# Changing an antibody against a NifU domain, swap by swap

The target is the NIF system FeS cluster assembly NifU C-terminal domain-containing protein from an unclassified Porphyromonas.

Target sequence (residues written without a prefix): MNALSFNTENVSEVLSKRVRPLLLQHGGDLELVEVKGKLIRVRFLGSCSSCPSLNDTMERVVQSIVREAFGDDTLQVALRQGVSEDLLQQAKAILRQRKLQP

Starting antibody Fv (heavy chain H: and light chain L:, each numbered sequentially): VH: QVQLQESGPGLVKPSETLSLTCTVSGYSKTVYHVWGWIRQPPGKGLEWIGSIFGKETAEYNPSLKTRVTISVDTSKNQFSLKLSSVTAADTAVYYCARRVLLSEDDEDPTDETPSIWGQGTMVTVSS VL: QSALTQPPSASGSPGQSVTISCTGTSSDIGRGSYVSWYQQHPGKAPKLMIYEVSKRPSGVPDRFSGSKSGNTASLTVSGLQAEDEADYYCSSLKGFFSMVFGGGTKLTVL

Computed backbone of the complex, before any changes:
Amino acid sequence: MNALSFNTENVSEVLSKRVRPLLLQHGGDLELVEVKGKLIRVRFLGSCSSCPSLNDTMERVVQSIVREAFGDDTLQVALRQGVSEDLLQQAKAILRQRKLQP
Amino acid sequence: QVQLQESGPGLVKPSETLSLTCTVSGYSKTVYHVWGWIRQPPGKGLEWIGSIFGKETAEYNPSLKTRVTISVDTSKNQFSLKLSSVTAADTAVYYCARRVLLSEDDEDPTDETPSIWGQGTMVTVSS
Amino acid sequence: QSALTQPPSASGSPGQSVTISCTGTSSDIGRGSYVSWYQQHPGKAPKLMIYEVSKRPSGVPDRFSGSKSGNTASLTVSGLQAEDEADYYCSSLKGFFSMVFGGGTKLTVL
Repeated sequence: MNALSFNTENVSEVLSKRVRPLLLQHGGDLELVEVKGKLIRVRFLGSCSSCPSLNDTMERVVQSIVREAFGDDTLQVALRQGVSEDLLQQAKAILRQRKLQP
Repeated sequence: QVQLQESGPGLVKPSETLSLTCTVSGYSKTVYHVWGWIRQPPGKGLEWIGSIFGKETAEYNPSLKTRVTISVDTSKNQFSLKLSSVTAADTAVYYCARRVLLSEDDEDPTDETPSIWGQGTMVTVSS
Repeated sequence: QSALTQPPSASGSPGQSVTISCTGTSSDIGRGSYVSWYQQHPGKAPKLMIYEVSKRPSGVPDRFSGSKSGNTASLTVSGLQAEDEADYYCSSLKGFFSMVFGGGTKLTVL
């Protein structure tokens, strides 16, 4: 009922408070890639990054949530296909170990 | 408190469409819910049929997907199940249910039971 | 076609503890999906006993407890009472809304 002002900060807050808890139920997460006009682009992280059927359903859920939060049915949510999120997490772990071995 | 009640014909002829309605009543602090249908053939276990979020975002059991539709009528606080081309194998108790995805409470996702079921309605497929 | 594997039966005497297992795969329980447990008495609708692996809804006694390790979830009923005699089902998420149920465990109180 309380529509938020549409801006990048509020989009990030809606994703953090209303969407991320749902993804955690499935071992996943997301990050905001960009907000461009009426397009909100996100990337799924964790175990759901390479599961197309879960991603399709999740895209529609996120779109419904943001449209409700901002009171704007013209908002579009799109997944950005990322290079293997598992590989990115592995690379980050390697970099953390290199920091511990100065 | 949210309550769910199934309604519809208890007898359906083979090859016809089974049609059930779930009426939702009571107050909810829940911001987001998933409405679902589950069935239980006599003497057997529970089988998930499908679920819907909002008016259009649905997932269905792959074994039933070609025959099932779930829809929502927000003006009547109802959601429905249609299962086409029924056979005797579709004889079961049909339950509607609500699963909480997110609650308004910051510290606890819900003040309500996270999964609420109706009492169930028996549907027999027979000629 | 089994979704989640449960023993078909379990039993215990009043006052004892019984544990019911629920084994899935990496695409459900092992994925980190939340697990729920339902109790069903004959002729009645299922009642939620445990959600989010180990949480109890209001009104469920603390003698019901849940846990998970790897691909296996467990429901433990301690201080067993005659009214605990029922069928017990576990469930987990496989897709975003897709649910899978175990085959059920008939708990008998001796």

All structures and outcomes here are computed predictions, and none has been confirmed by experiment.

## Trial 1

H:Arg99Ala and L:Arg31Ala remove two long, positive side chains. H:Arg99, in CDR-H3, grazes the target's Gln25, while L:Arg31, in CDR-L1, rests against His26.

The pair ranks far worse than the starting design. The antibody cannot be placed with confidence, so there are no new contacts to read. Alanine lacks arginine's reach and hydrogen-bond donors, which may matter at either position.

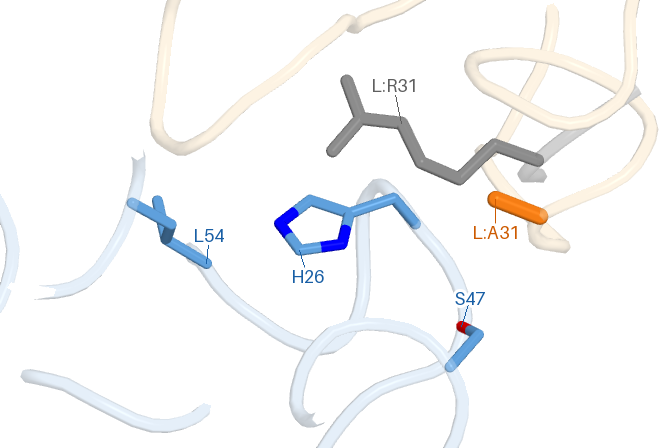
L:Arg31Ala beside target His26, Ser47 and Leu54, with the old side chain gray, the new one orange and the target's residues blue. In every panel, a dashed line is a polar contact in that particular model; the discussion ignores those that don't recur across predictions.

## Trial 2

L:Gly32Glu and L:Gly95Asn add side chains to CDR-L1 and CDR-L3. The first glycine just reaches Gln25, and the second brushes His26 and Leu54.

This variant comes out far behind the start in the prediction, with no reliable pose. A buried charge or an altered loop shape could be responsible, but neither swap can be singled out.

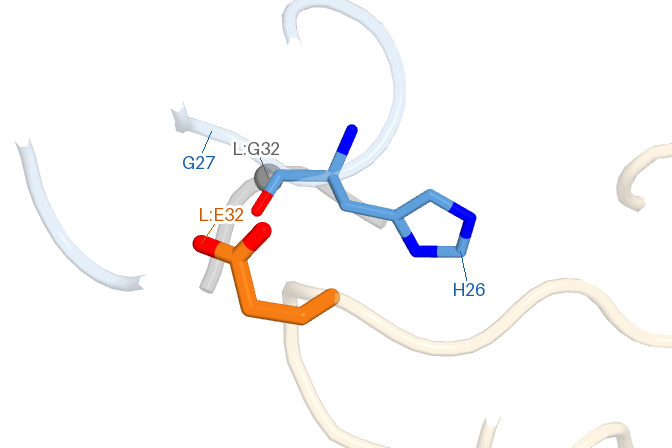
L:Gly32Glu near target His26 and Gly27.

## Trial 3

L:Phe96His and L:Phe97Tyr change neighboring rings in CDR-L3. L:Phe96 nestles among Leu22, His26, Leu54, Thr57, Met58 and Val61, and L:Phe97 lies against Thr57 and Val61.

The result ranks far worse than the start, and its position on the target is uncertain. Both swaps bring polar groups to a largely hydrophobic patch, where they would probably give up water without finding good partners.

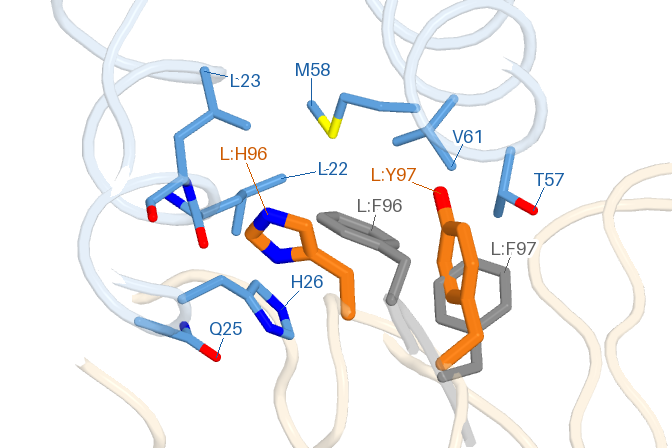
L:Phe96His and L:Phe97Tyr, laid onto the earlier design's pose, with target Leu22, Leu23, Gln25, His26, Thr57, Met58 and Val61.

## Trial 4

H:Thr57Val exchanges a hydroxyl for a methyl group in CDR-H2, where the threonine leans on the target's Arg60.

The swap comes out ahead in the prediction, making this variant the current lead. Valine keeps the Arg60 contact and also reaches Val61, and the backbone of H:Glu56 now hydrogen-bonds to Arg60. Meanwhile H:Leu102 leaves Arg18 and L:Phe96 leaves Leu22. A nonpolar group of similar shape probably suits the carbon stem of Arg60 and its greasy neighbor.

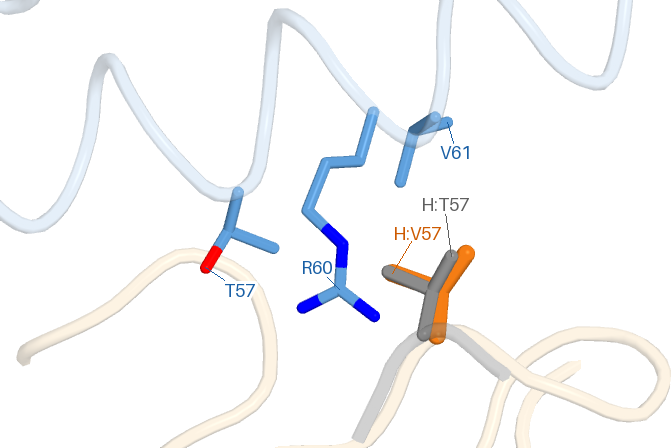
H:Thr57Val with target Thr57, Arg60 and Val61.

## Trial 5

H:Tyr32Asn is paired with L:Arg31Tyr. In the current lead, the CDR-H1 tyrosine lies against Arg18 and Ile65, and the arginine hydrogen-bonds to His26.

Together they rank worse and are dropped. The asparagine makes no lasting contact, and the new tyrosine rests on Gly27 without the His26 bond, although L:Phe96 regains Leu22. Asparagine is probably too short to span the gap the ring filled, but either loss could matter.

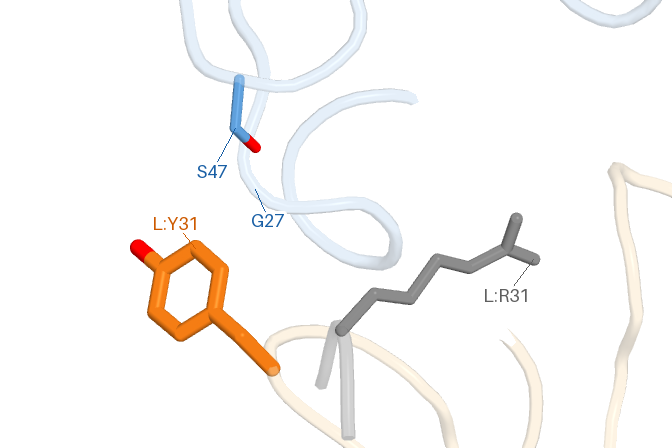
L:Arg31Tyr near target Gly27 and Ser47, with the old binder laid onto the new pose.

## Trial 6

H:Thr30Ala and H:Val31Arg alter adjacent CDR-H1 residues, neither of which touches the target consistently.

The pair ranks better, and both swaps join H:Thr57Val in the current lead. The alanine makes no steady contact, while the arginine sits close to the target's Arg18. Like charges normally repel, so the contacts do not explain the gain. An effect on loop shape is possible.

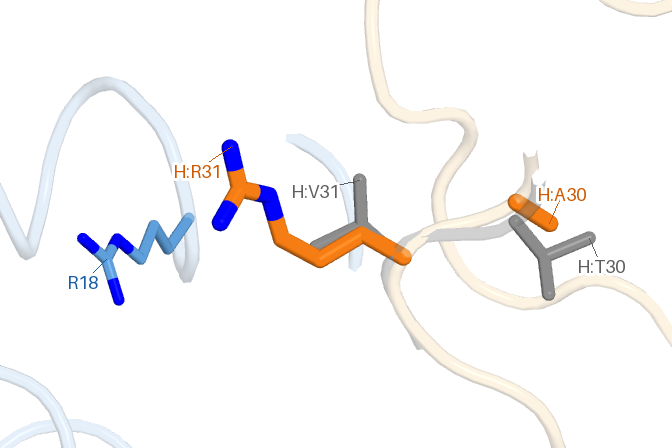
H:Val31Arg and H:Thr30Ala with target Arg18.

## Trial 7

H:Tyr32Gln and L:Phe96Leu each replace an aromatic ring. H:Tyr32 now hydrogen-bonds to Glu68 as well as lying against Arg18 and Ile65. L:Phe96 fills its hydrophobic patch, touching His26 and bonding to it through its own backbone.

The prediction puts this variant behind the current lead. Glutamine touches Arg18 and hydrogen-bonds to that residue's backbone, but loses Ile65 and Glu68. Leucine keeps the backbone bond and most of the patch, yet no longer lies against His26. Broad, flat rings may fit these surfaces more fully.

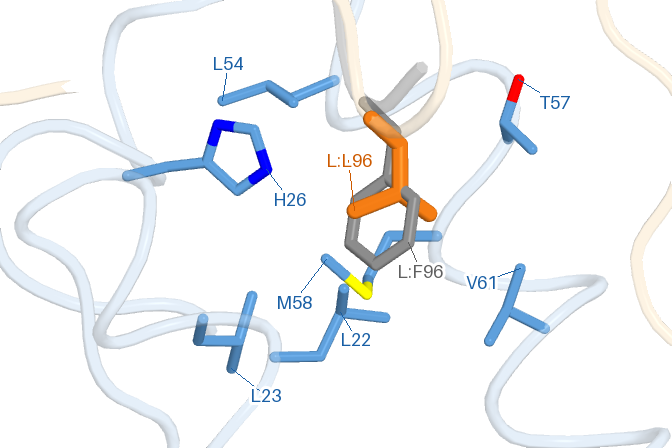
L:Phe96Leu among target Leu22, Leu23, His26, Leu54, Thr57, Met58 and Val61.

## Trial 8

H:Tyr32Glu comes with H:Leu101His. The tyrosine links Arg18, Ile65 and Glu68, while the CDR-H3 leucine touches Leu22 and hydrogen-bonds to Gln25 through its backbone.

This combination ranks worse. Glutamate forms a salt bridge with Arg18 but gives up Ile65 and Glu68. Histidine trades the leucine's contacts for Pro21, which H:Leu102 loses. L:Leu93 picks up Gln25 and L:Phe96 picks up Leu23. An exposed salt bridge competes with water, so it may be poor compensation for lost hydrophobic contact.

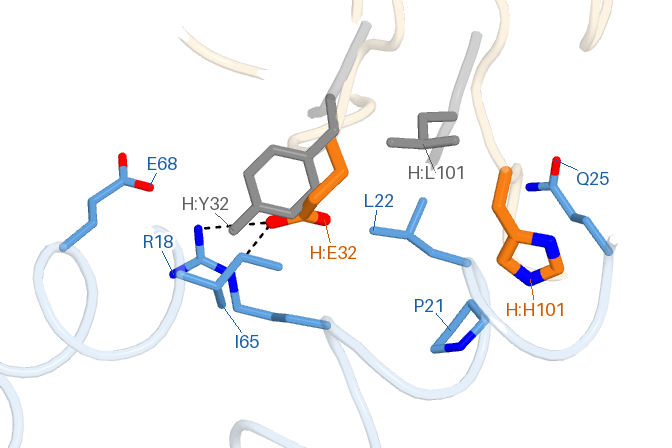
H:Tyr32Glu and H:Leu101His with target Arg18, Pro21, Leu22, Gln25, Ile65 and Glu68.

## Trial 9

H:Asp111Pro removes a negative charge and restricts the backbone in CDR-H3, at a position with no steady target contact.

The ranking is essentially unchanged, and the current lead stays. Proline makes no steady contact either, suggesting that this part of the loop tolerates stiffening without profiting from it.

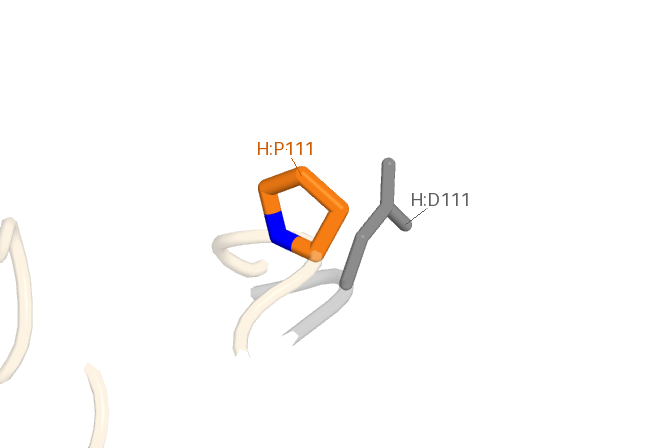
H:Asp111Pro, with no target residue close enough to be drawn.

## Trial 10

L:Gly32Ser and L:Gly95Tyr revisit the light-chain glycines. L:Gly32 skims the stretch from Leu24 to Gly27, and L:Gly95 lightly touches His26 and Leu54.

The variant comes out about level with the current lead and is not kept. Serine has no lasting contact, while tyrosine lies against Leu54 and bonds to His26 through its backbone. In CDR-H3, H:Ser103 reaches Arg18, H:Glu104 touches Lys17 and forms a backbone-to-backbone hydrogen bond with it, and H:Leu102 loses Pro21.

There appears to be room for a ring at L:95, so bulk there is an unlikely explanation for trial 2. Added contacts, however, need not improve a design.

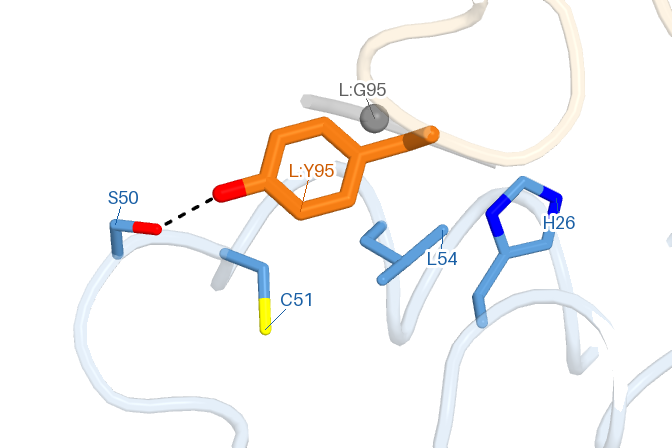
L:Gly95Tyr with target His26, Ser50, Cys51 and Leu54.

## Trial 11

H:Glu59Thr accompanies L:Arg31Tyr. The CDR-H2 glutamate touches and hydrogen-bonds to the target's Thr57, and the arginine's backbone now bonds to Ser47.

These swaps come out behind in the prediction. The new threonine only grazes Thr57, the tyrosine finds no steady partner, and L:Phe96 also loses Thr57. Glutamate's length may be needed to reach that hydroxyl, but L:Arg31Tyr also featured in the decline in trial 5 and could contribute.

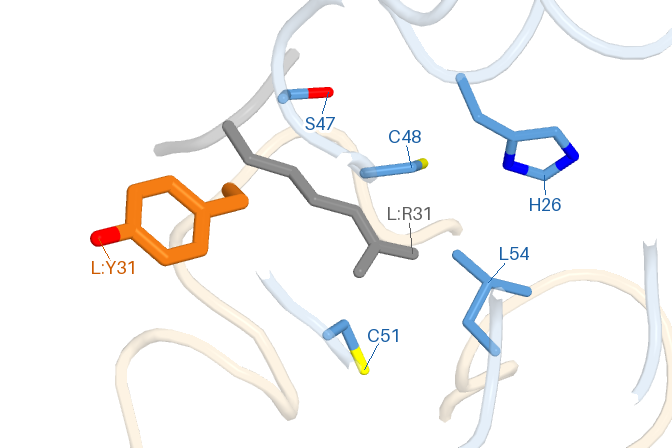
L:Arg31Tyr near target His26, Ser47, Cys48, Cys51 and Leu54.

## Trial 12

H:Leu101Phe enlarges the hydrophobic side chain that touches Leu22, at the position whose backbone bonds to Gln25.

It ranks about the same, leaving the current lead in place. Phenylalanine lies against Leu22 and Gln25 without the backbone bond, and L:Phe96 gains Leu23. The gains and the loss may cancel. Both nonpolar residues hold on to Leu22, which histidine did not in trial 8.

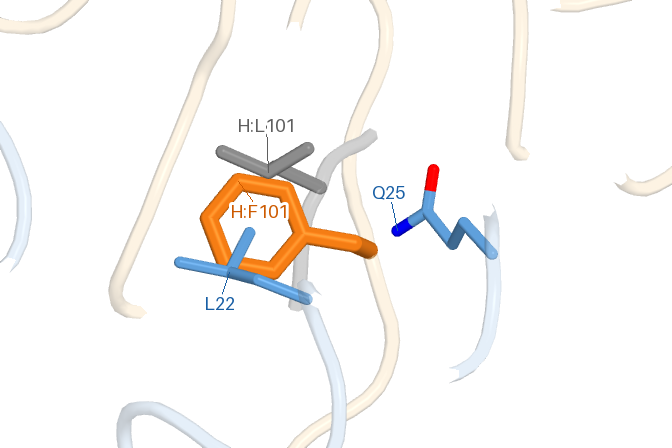
H:Leu101Phe against target Leu22 and Gln25.

## Trial 13

H:Tyr32Lys and L:Tyr34His replace a tyrosine in each chain. H:Tyr32 contacts Arg18, Ile65 and Glu68. L:Tyr34, in CDR-L1, rests on Gln25 and shares a backbone-to-backbone hydrogen bond with it.

The design ranks worse than the current lead. Lysine makes no lasting contact, even with the oppositely charged Glu68. Histidine still touches Gln25 and bonds to its backbone, and L:Arg31 gains a bond to the His26 backbone. With the light chain still engaged, the loss at H:32 is the likelier cause, though it is not isolated.

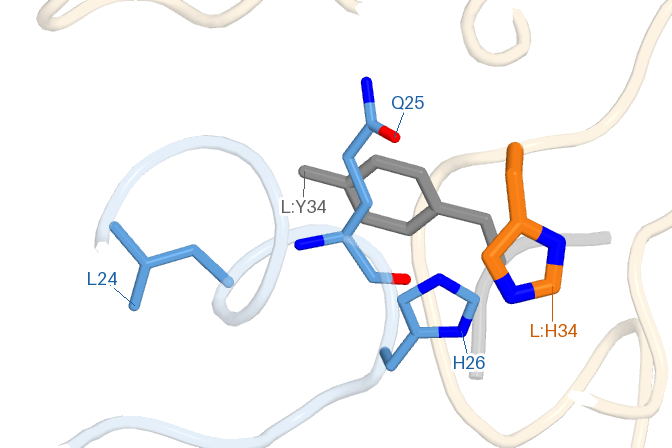
L:Tyr34His with target Leu24, Gln25 and His26.

## Trial 14

H:Phe53Ile is combined with L:Tyr34Gln. The CDR-H2 phenylalanine covers Val61 and Ile65 on a target helix, and the tyrosine holds Gln25.

In the prediction, the pair falls far behind. Isoleucine only brushes Val61, and glutamine hardly reaches Gln25. Isoleucine is hydrophobic but shorter and branched, so it probably cannot cover the same surface. Because contacts weaken at both sites, the cost cannot be divided between them.

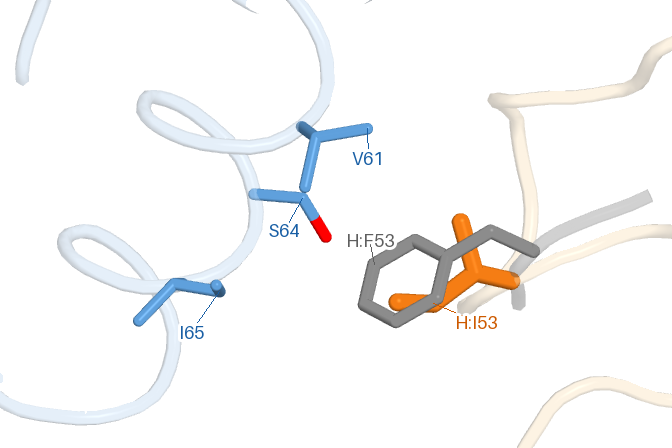
H:Phe53Ile near target Val61, Ser64 and Ile65.

## Trial 15

H:Ser103Leu and H:Glu107Gly change two CDR-H3 residues that have no steady contact with the target.

This variant comes out ahead in the prediction and becomes the current lead, carrying both swaps forward. Neither new residue touches the target consistently, so direct contacts offer no explanation. Removing a charge from this acidic loop or changing its flexibility might help it settle.

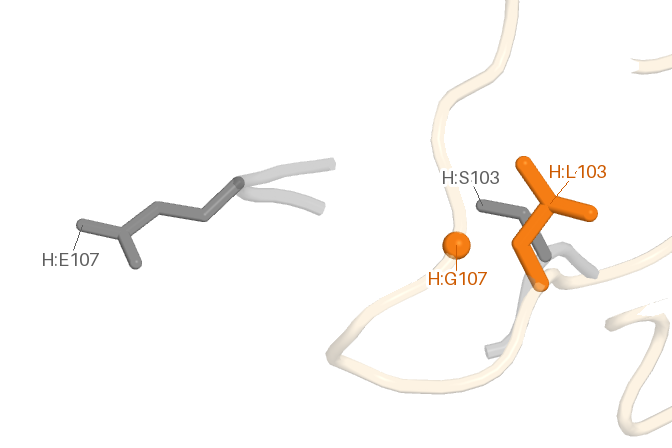
H:Ser103Leu and H:Glu107Gly, with no target residue close enough to be drawn.

## Trial 16

H:Phe53His, made alone, puts a smaller, polar ring in place of the one covering Val61 and Ile65.

It ranks far worse than the current lead. Histidine loses both partners and merely skims Ser64. L:Arg31 gains a bond to the His26 backbone and L:Phe96 touches Leu22, but these do not compensate. Taken with trial 14, this suggests that H:53 needs both size and hydrophobicity.

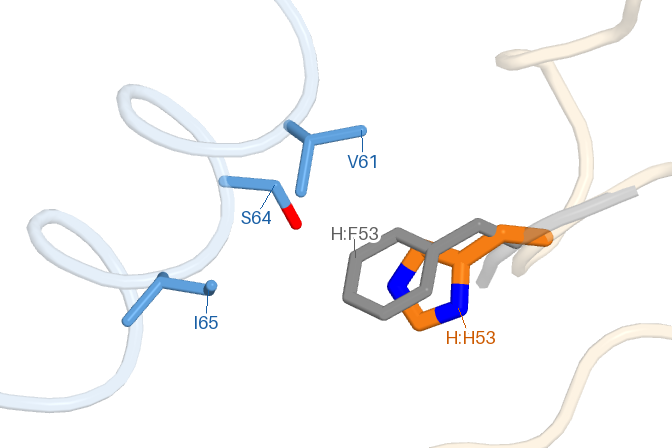
H:Phe53His near target Val61, Ser64 and Ile65.

## Trial 17

H:Arg31Thr is paired with L:Gly32Ser. The heavy-chain arginine now lies against Arg18 despite their shared charge, and the glycine brushes Gln25, His26 and Gly27.

The prediction places this variant far behind, so it is discarded. Neither new residue makes steady contact. H:Val57 gains Val61, but the hydrogen bonds from H:Tyr32 to Glu68 and from H:Arg99 to Gln25 vanish, and H:Leu102 leaves Arg18.

L:Gly32Ser was tolerated in trial 10, which points toward H:Arg31Thr, although the accompanying swaps and the current lead differ. The arginine may help hold its neighbors in place.

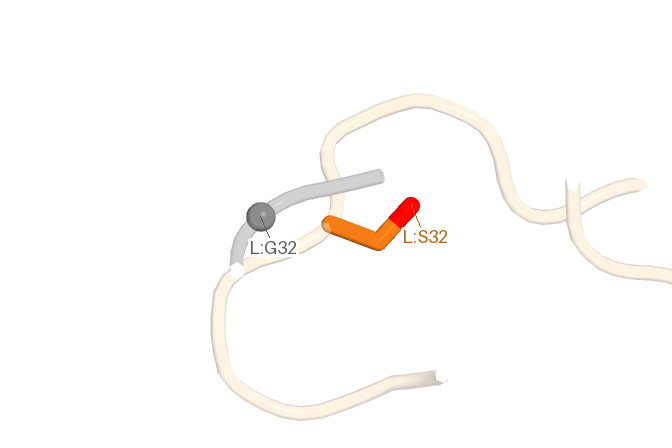
L:Gly32Ser, with the old binder laid onto the new pose and no target residue close enough to be drawn.

## The resulting design

The best design is the one from trial 15. It carries H:Thr30Ala, H:Val31Arg, H:Thr57Val, H:Ser103Leu and H:Glu107Gly, with the light chain unchanged. It ranks far better than the start, and its predicted interface is moderately confident.

Final sequence: VH: QVQLQESGPGLVKPSETLSLTCTVSGYSKARYHVWGWIRQPPGKGLEWIGSIFGKEVAEYNPSLKTRVTISVDTSKNQFSLKLSSVTAADTAVYYCARRVLLLEDDGDPTDETPSIWGQGTMVTVSS VL: QSALTQPPSASGSPGQSVTISCTGTSSDIGRGSYVSWYQQHPGKAPKLMIYEVSKRPSGVPDRFSGSKSGNTASLTVSGLQAEDEADYYCSSLKGFFSMVFGGGTKLTVL

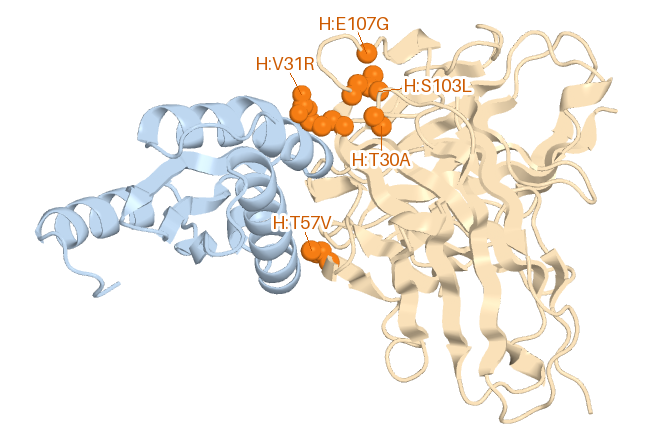
The whole final complex, with the target pale blue, the binder pale orange and side chains that differ from the start shown as orange spheres.

## What this target wants from a binder

The predictions favor large hydrophobic rings against the target's helices. The clearest case is H:Phe53 over Val61 and Ile65. L:Phe96 fills the patch formed by Leu23, His26, Leu54, Thr57, Met58 and Val61, with L:Phe97 alongside. H:Tyr32 combines a ring against Arg18 and Ile65 with a hydrogen bond to Glu68.

Around this core, they favor nonpolar valine at H:57 beside Arg60, and leucine or phenylalanine at H:101 against Leu22, with H:Leu102 covering Arg18, Pro21 and Leu22. On the evidence of paired swaps, it also seems best to keep H:Glu59 bonding to Thr57, H:Arg99 and L:Tyr34 holding Gln25, L:Arg31 near Ser47, and H:Arg31 against Arg18.

The predictions argue against shrinking the core rings, making them more polar, or trading H:Tyr32 for a charge chosen to match a nearby residue. Loop positions without direct contacts are worth varying, but an extra contact or salt bridge is no guarantee of stronger predicted binding.